Biochemist: The target is a eukaryotic HIT domain-containing protein: MAGDPNEKTIFDKIVSGEMPSHKVYEDERVLAFKDVNPKAPTHILIIPKNKDGLSQLRLAQAPQHVELLGHLMCAIAKIAHEQNLGDYRIVINDGPGAGQSVYHLHAHLLAGRPLGWPPG

The starting nanobody, numbered sequentially along its chain, is: QVQLQESGGGLVQAGGSLRLSCAKSGRNYKNPIMGWFRQAPGKEREFVAAIFGSDDSTNYADSVKGRFTILRDKGMNTAYLQMNSLEPEDTAVYYCAAILLDYEHGTEKVFWGQGTQVTVSS

In silico complex, binder last:
């Protein structure tokens, strides 16, 4: 079942400053921070600061979410460039079968080692 | 199962300095985030500073940046908060916290100390 878009998650606490994070990028719409248990030499999470109902990617609708999702993707590209990551992979998990556990839309940015194929 | 004991609080004049200490005992968790939070009268508890056990990186609230420094003893269970250039607005009960986060599983576990009073007089 998709998570309640109005339910506060640990990512809401990170956005508000209630919980600390190792921030690597922030603007008016998105926040990026290092995963505390990284799965690659670079493992960054990128989230919307206001999820606008996006507990999961499956809830995205055009035109409502197009600008936010576009901004999120461009922010990822900017982070990758600024950190000189070279090759990288982006992962967005949707639902528990795909490994989503925090119901606040987030992308994983993974880099710094060869990444396996297939991805899962 | 984690016990935290703060010390070093007290009364200090504006512009002064204090160093708070936090001794952690009990169950050992790998690479916890050690943090300091504070609560002033009539306000909610707010984040002050944290040090990440994995790489010693630090994070500070804007209100204390440049004035406070969080440190820990490597290989020991003690965290410190060096507070310089104290202002009356820094008056609060200061709490040490050990924070365990797991974004993959969406979990957080926070162990709190009992708190130590810091009072900054003008």
């Amino acid at each position: 079942m998709a998570g309640d878009p109005n339910e506060k998650t640990i990512f809401d606490k990170i956005v508000s400053g209630e919980m600390p994070s190792h921030k690597v990028y922030e603007d008016e719409r998105v926040l990026a921070f290092k995963d505390v248990n990284p799965k690659a030499p670079t493992h960054i999470l990128i989230i919307p600061k206001n999820k606008d109902g996006l507990s999961q990617l499956r809830l995205a609708q055009a035109p409502q979410h197009v600008e936010l999702l576009g901004h999120l993707m461009c922010a990822i590209a900017k982070i990758a460039h600024e950190q000189n990551l070279g090759d990288y992979r982006i992962v967005i998990n949707d639902g528990p079968g795909a490994g989503q556990s925090v119901y606040h839309l987030h992308a994983h940015l993974l880099a710094g080692r060869p990444l396996g194929w297939p991805p899962g | 199962q984690v016990q935290l004991q703060e010390s070093g609080g007290g009364l200090v004049q504006a512009g002064g300095s204090l160093r708070l200490s936090c001794a952690k005992s009990g169950r050992n968790y790998k690479n916890p985030i050690m943090g300091w939070f504070r609560q002033a009268p009539g306000k909610e508890r707010e984040f002050v500073a944290a040090i990440f056990g994995s790489d010693d990186s630090t994070n500070y609230a804007d209100s204390v940046k440049g004035r406070f420094t969080i440190l820990r003893d490597k290989g020991m269970n003690t965290a410190y908060l060096q507070m310089n250039s104290l202002e009356p607005e820094d008056t609060a009960v200061y709490y040490c916290a050990a924070i365990l986060l797991d974004y993959e599983h969406g979990t957080e576990k926070v162990f709190w100390g009992q708190g130590t009073q810091v009072t900054v007089s003008s």

Where do they meet?

Structural biologist: At the target's I10–I14 helix, the neighboring loop and strand through K23, residues F33–K39, L45, and the loop carrying S101. The nanobody mainly uses CDR2 and CDR3. All structures and binding changes here are computed, not measured.

Biochemist: The first mutant combines Y29F and Y103F. Binder Y29 has no steady contact, while Y103 in CDR3 nestles among target I10, F11, I14, F33, D35, V36 and L45. Is this likely to hurt?

Structural biologist: No, it should help, and it becomes the baseline. F103 keeps those neighbors and F29 stays uninvolved. Phenylalanine may suit this mostly hydrophobic pocket, but neither mutation is isolated.

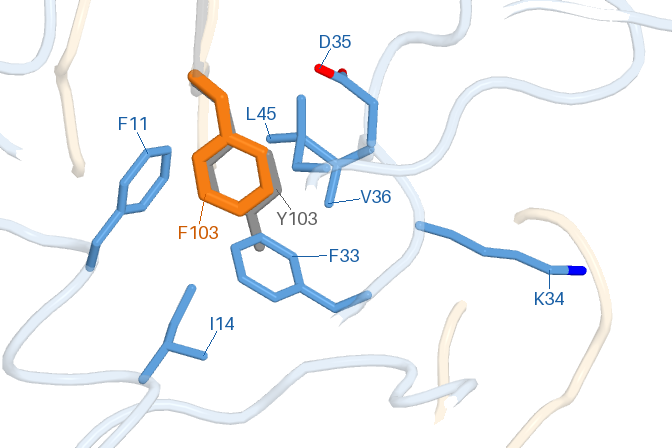
Y103F amid target F11, I14, F33, V36 and L45, with the old side chain gray, the new orange and the target blue. Throughout, dashed lines are the polar contacts of just the one model drawn; a bond that most other predictions lack is treated as absent in the text.

Biochemist: Binder F52 in CDR2 lies against target P20, S21 and H22. Tell me plainly whether F52V helps or harms.

Structural biologist: It harms predicted binding. Valine makes no steady contact, probably being too short to span that surface.

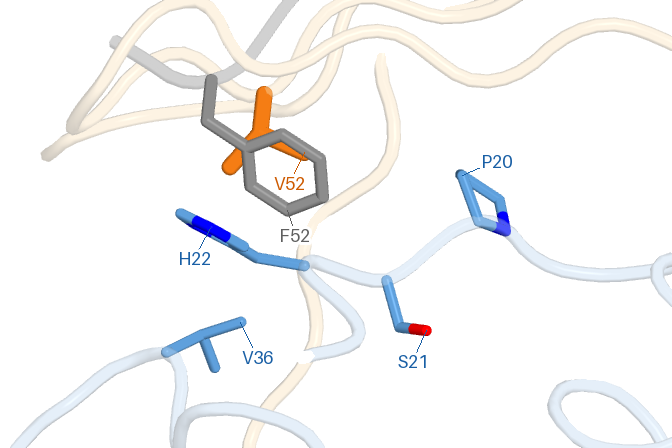
F52V beside target P20, S21, H22 and V36.

Biochemist: Binder S57 in CDR2 hydrogen-bonds to target H22. Should S57G go into affinity maturation?

Structural biologist: Yes, it boosts predicted binding and joins the baseline. Glycine only grazes H22, but binder F52 reaches target V36, and binder N31 hydrogen-bonds to target N37 and the V36 backbone. Losing the side chain may let the loops settle differently.

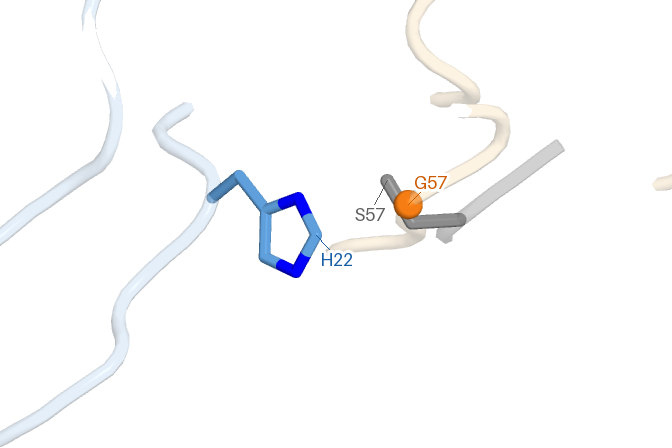
S57G beside target H22.

Biochemist: Report the expected outcome of F52N with E104Q. Binder F52 covers target P20–H22 and V36; E104 in CDR3 forms a salt bridge with target K39.

Structural biologist: Likely far below the baseline. N52 merely brushes H22, and neutral Q104 loses the salt bridge, though its backbone still bonds to target S101. Either loss could matter.

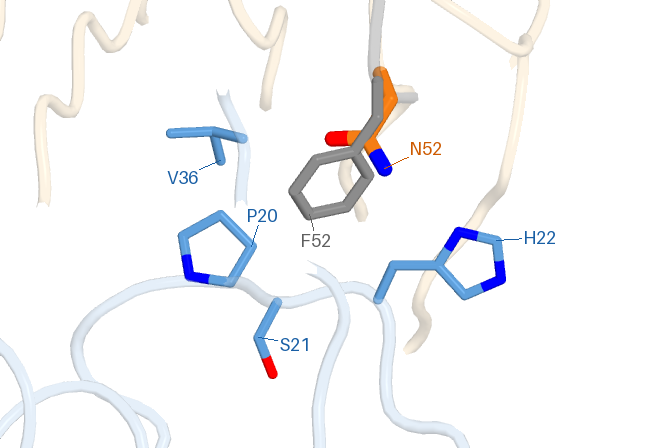
F52N near target P20, S21, H22 and V36.

Biochemist: Binder A50 touches target P20, and F103 fills the pocket. Would A50R with F103Y hurt?

Structural biologist: Yes, it likely does. Y103 hydrogen-bonds to P20's backbone but leaves target I10. R50 still touches P20 while binder F47 loses it, suggesting that arginine crowds the proline.

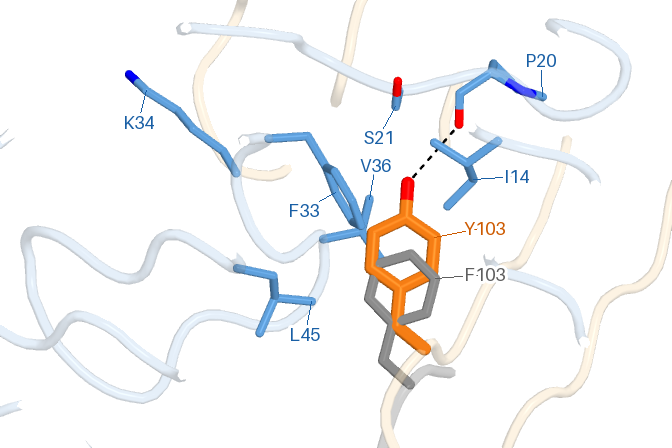
F103Y among target I14, P20, F33, V36 and L45.

Biochemist: Do G57E, L101M and F103Y together help or harm? Binder G57 skims target H22, L101 in CDR3 contacts target I10 and N37, and F103 occupies the pocket.

Structural biologist: They're predicted to harm. E57 rests on H22, M101 trades N37 for target M19 and P20, and Y103 keeps the pocket. The N31 bonds vanish, perhaps because a side chain at 57 reverses glycine's effect.

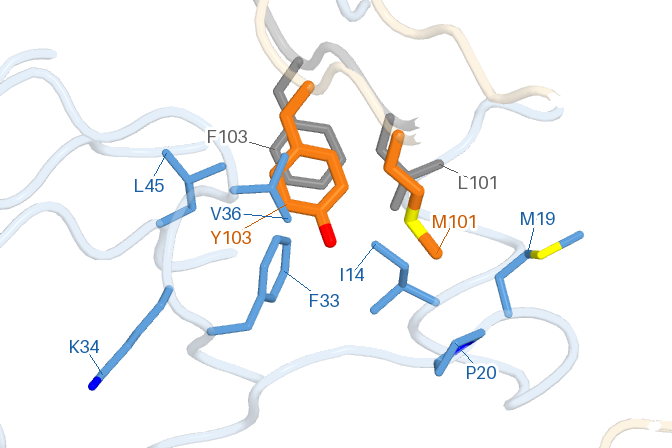
F103Y and L101M near target I14, M19, P20 and F33.

Biochemist: Binder K30 in CDR1 grazes target N37, and S54 in CDR2 touches target V36. Are K30D and S54F worth including?

Structural biologist: Optional; predicted binding is about the same, so the baseline stays. D30 has no steady contact, while F54 spreads over target K34, V36 and P38. Extra contact brings no evident net gain.

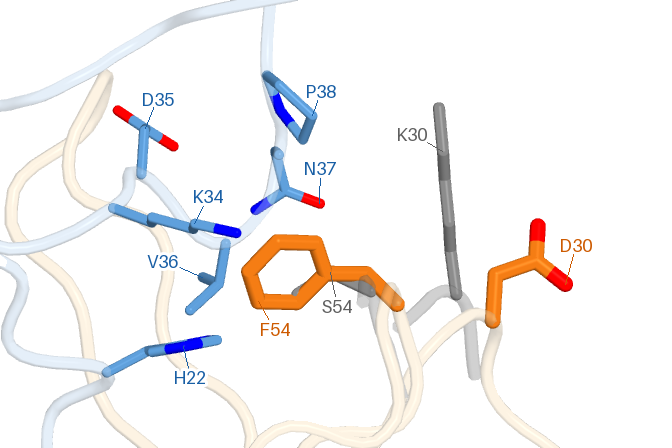
S54F and K30D near target K34, V36, N37 and P38.

Biochemist: What do you expect from A50S, D55K and N59D, all in CDR2? A50 touches target P20, D55 hydrogen-bonds to target H22, and N59 rests on P20 and S21, bonding to the latter's backbone.

Structural biologist: Likely impaired binding. S50 keeps P20. D59 keeps the bond and gains a salt bridge with target K23, but loses its packing. K55 loses H22, and its positive charge may be unwelcome near target K34.

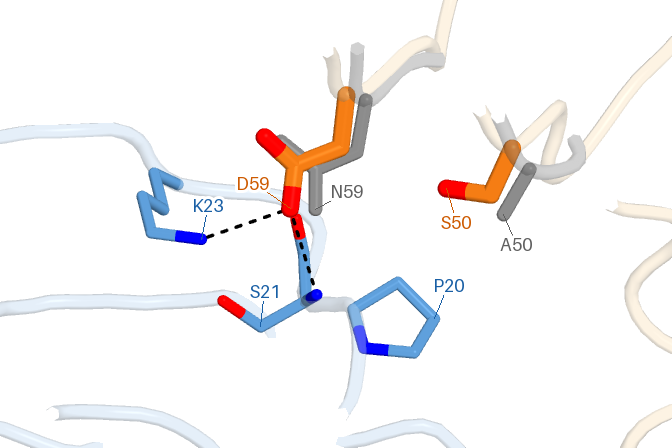
N59D and A50S beside target P20, S21 and K23.

Biochemist: Would N59G with G106V hurt? Binder N59 holds target P20 and S21; G106 in CDR3 skims target S101 and V102.

Structural biologist: Yes, probably. V106 settles against S101, but G59 loses its hold. The missing hydrogen bond and packing plausibly outweigh the new contact.

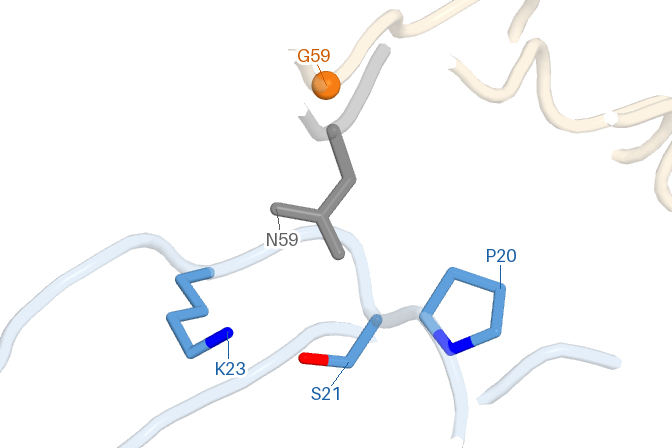
N59G near target P20, S21 and K23.

Biochemist: Binder F52 spans target P20–H22 and V36, and D55 bonds to H22. Enlarge both with F52W and D55E: help or harm?

Structural biologist: Harm, in the prediction. Tryptophan keeps P20–H22 but misses V36, and glutamate has no steady contact. The larger side chains may fit less neatly.

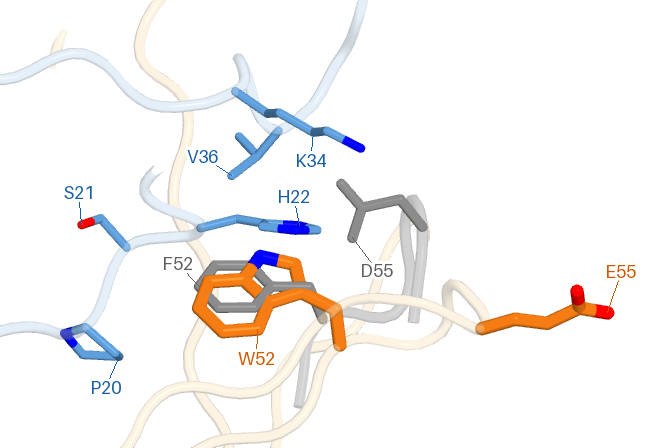
F52W and D55E near target P20, S21, H22, K34 and V36.

Biochemist: Should G57S, F103Y and K109Y go in? Binder G57 brushes target H22, F103 sits in the pocket, and K109 in CDR3 has no steady partner.

Structural biologist: No, predicted binding falls sharply. Y103 keeps the pocket and Y109 stays uninvolved. S57 regains its H22 bond, but binder F52 and D55 stop packing there. Serine may displace them, though the blame could be shared.

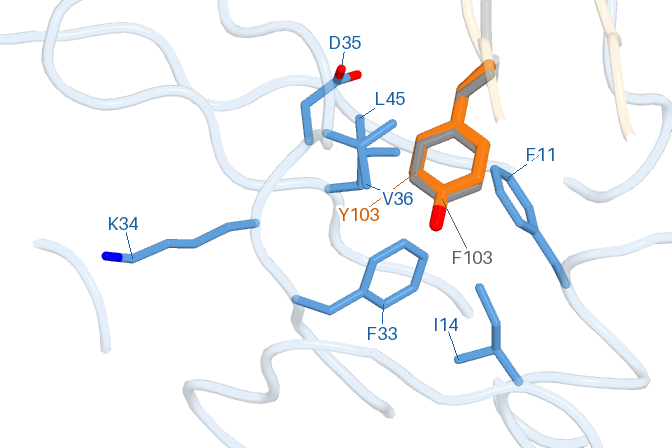
F103Y amid target F11, I14, F33, V36 and L45.

Biochemist: Give me the expected outcome of S54N, L101Q and F103Y. Binder S54 touches target V36, L101 contacts target I10 and N37, and F103 fills the pocket.

Structural biologist: Likely improved, and this becomes the baseline. N54 only brushes target D35, V36 and P38, and Y103 keeps the pocket. Q101 retains I10 and hydrogen-bonds to target P20's backbone, while framework F37 reaches target M19. Glutamine's bond may contribute, but it isn't isolated. The N31 bonds disappear, so they seem dispensable.

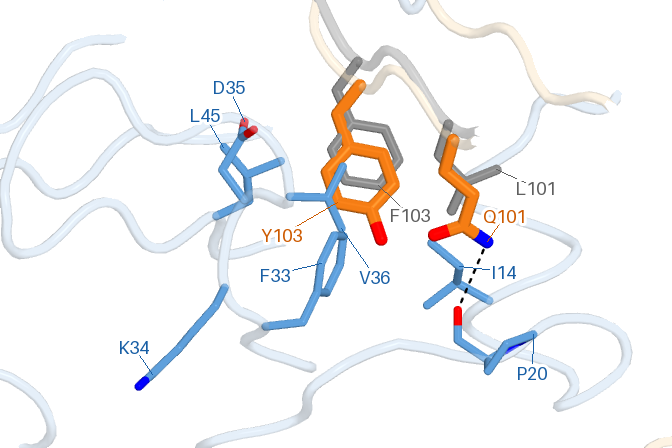
F103Y and L101Q near target I14, P20, F33 and V36.

Biochemist: Is F52Y likely to hurt? Binder F52 still covers target P20–H22 and V36.

Structural biologist: Yes, it likely is. Tyrosine hydrogen-bonds to the backbone at S21 and H22 but gives up P20 and V36. Satisfying the hydroxyl may pull the ring off its hydrophobic partners.

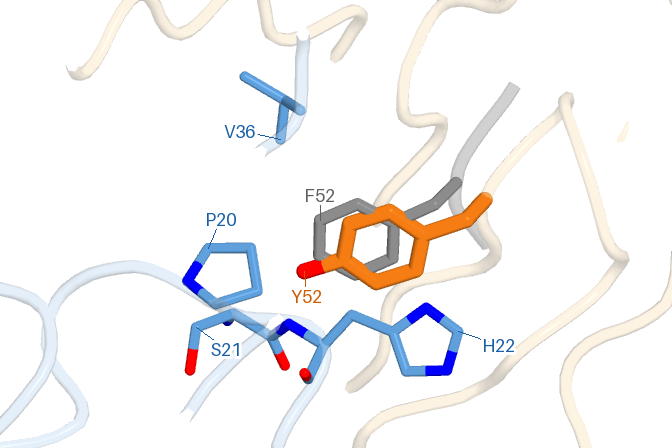
F52Y beside target P20, S21, H22 and V36.

Biochemist: Does N59L help or harm? Binder N59 touches target P20 and bonds to S21's backbone.

Structural biologist: It greatly harms predicted binding. Leucine keeps only P20. Its size is similar, but it cannot make the hydrogen bond, which probably anchors this part of the interface.

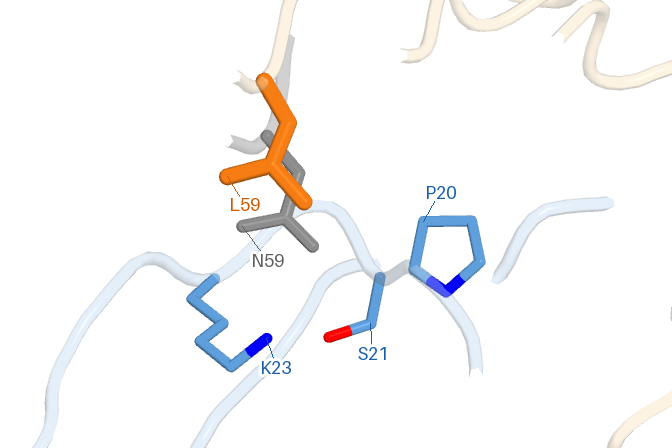
N59L beside target P20, S21 and K23.

Biochemist: Should F52V with E104D go forward? Binder F52 lies across target P20–H22 and V36, and E104 pairs with target K39.

Structural biologist: No, it seems to undermine binding badly. V52 touches only S21 and H22. D104 keeps the salt bridge but sits near target D35, inviting repulsion. Valine already fared poorly alone, so aspartate's share is uncertain.

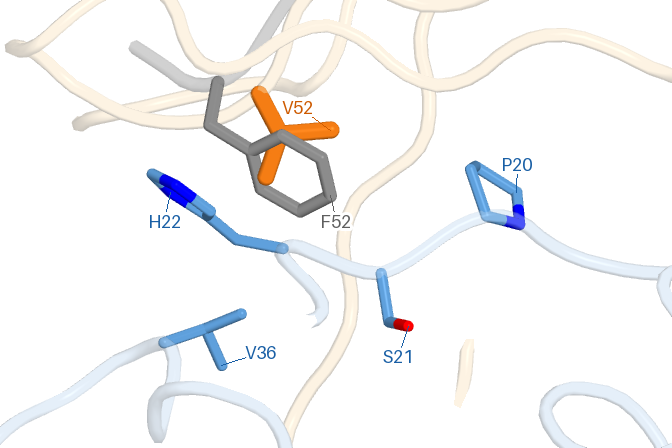
F52V near target P20, S21, H22 and V36.

Biochemist: Which design is best overall?

Structural biologist: The one carrying Y29F, S54N, S57G and L101Q, with tyrosine restored at 103. It is predicted to bind far better than the start, with a confidently modelled interface: QVQLQESGGGLVQAGGSLRLSCAKSGRNFKNPIMGWFRQAPGKEREFVAAIFGNDDGTNYADSVKGRFTILRDKGMNTAYLQMNSLEPEDTAVYYCAAILQDYEHGTEKVFWGQGTQVTVSS

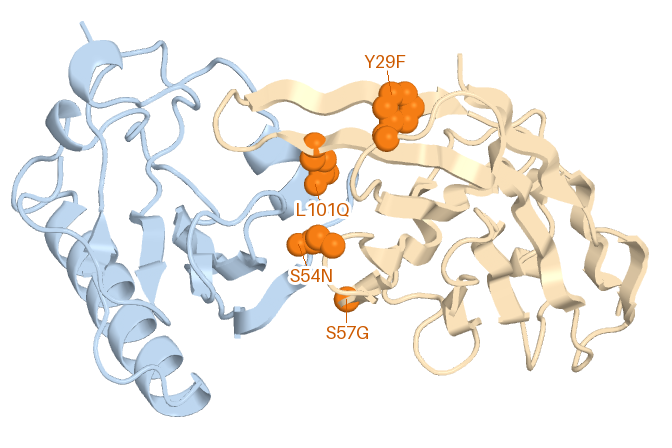
The final complex, target pale blue and binder pale orange, with side chains that differ from the start as orange spheres.

Biochemist: What does this target want from a binder?

Structural biologist: The predictions favor an aromatic ring at binder 103, phenylalanine or tyrosine, in the hydrophobic pocket. Around target P20–H22, they favor phenylalanine at 52, asparagine at 59 to bond to the backbone, and glycine at 57. The best design also keeps a small A50 against P20, D55 bonded to H22 and Q101 reaching P20's backbone, while glutamates at 104 and 108 meet target K39 and K13.

They argue against shrinking 52 or making it polar, losing the hydrogen bond at 59, and putting a side chain at 57. With less certainty, since these came in combinations, they disfavor bulk at 50, replacing D55, and shortening or neutralizing E104.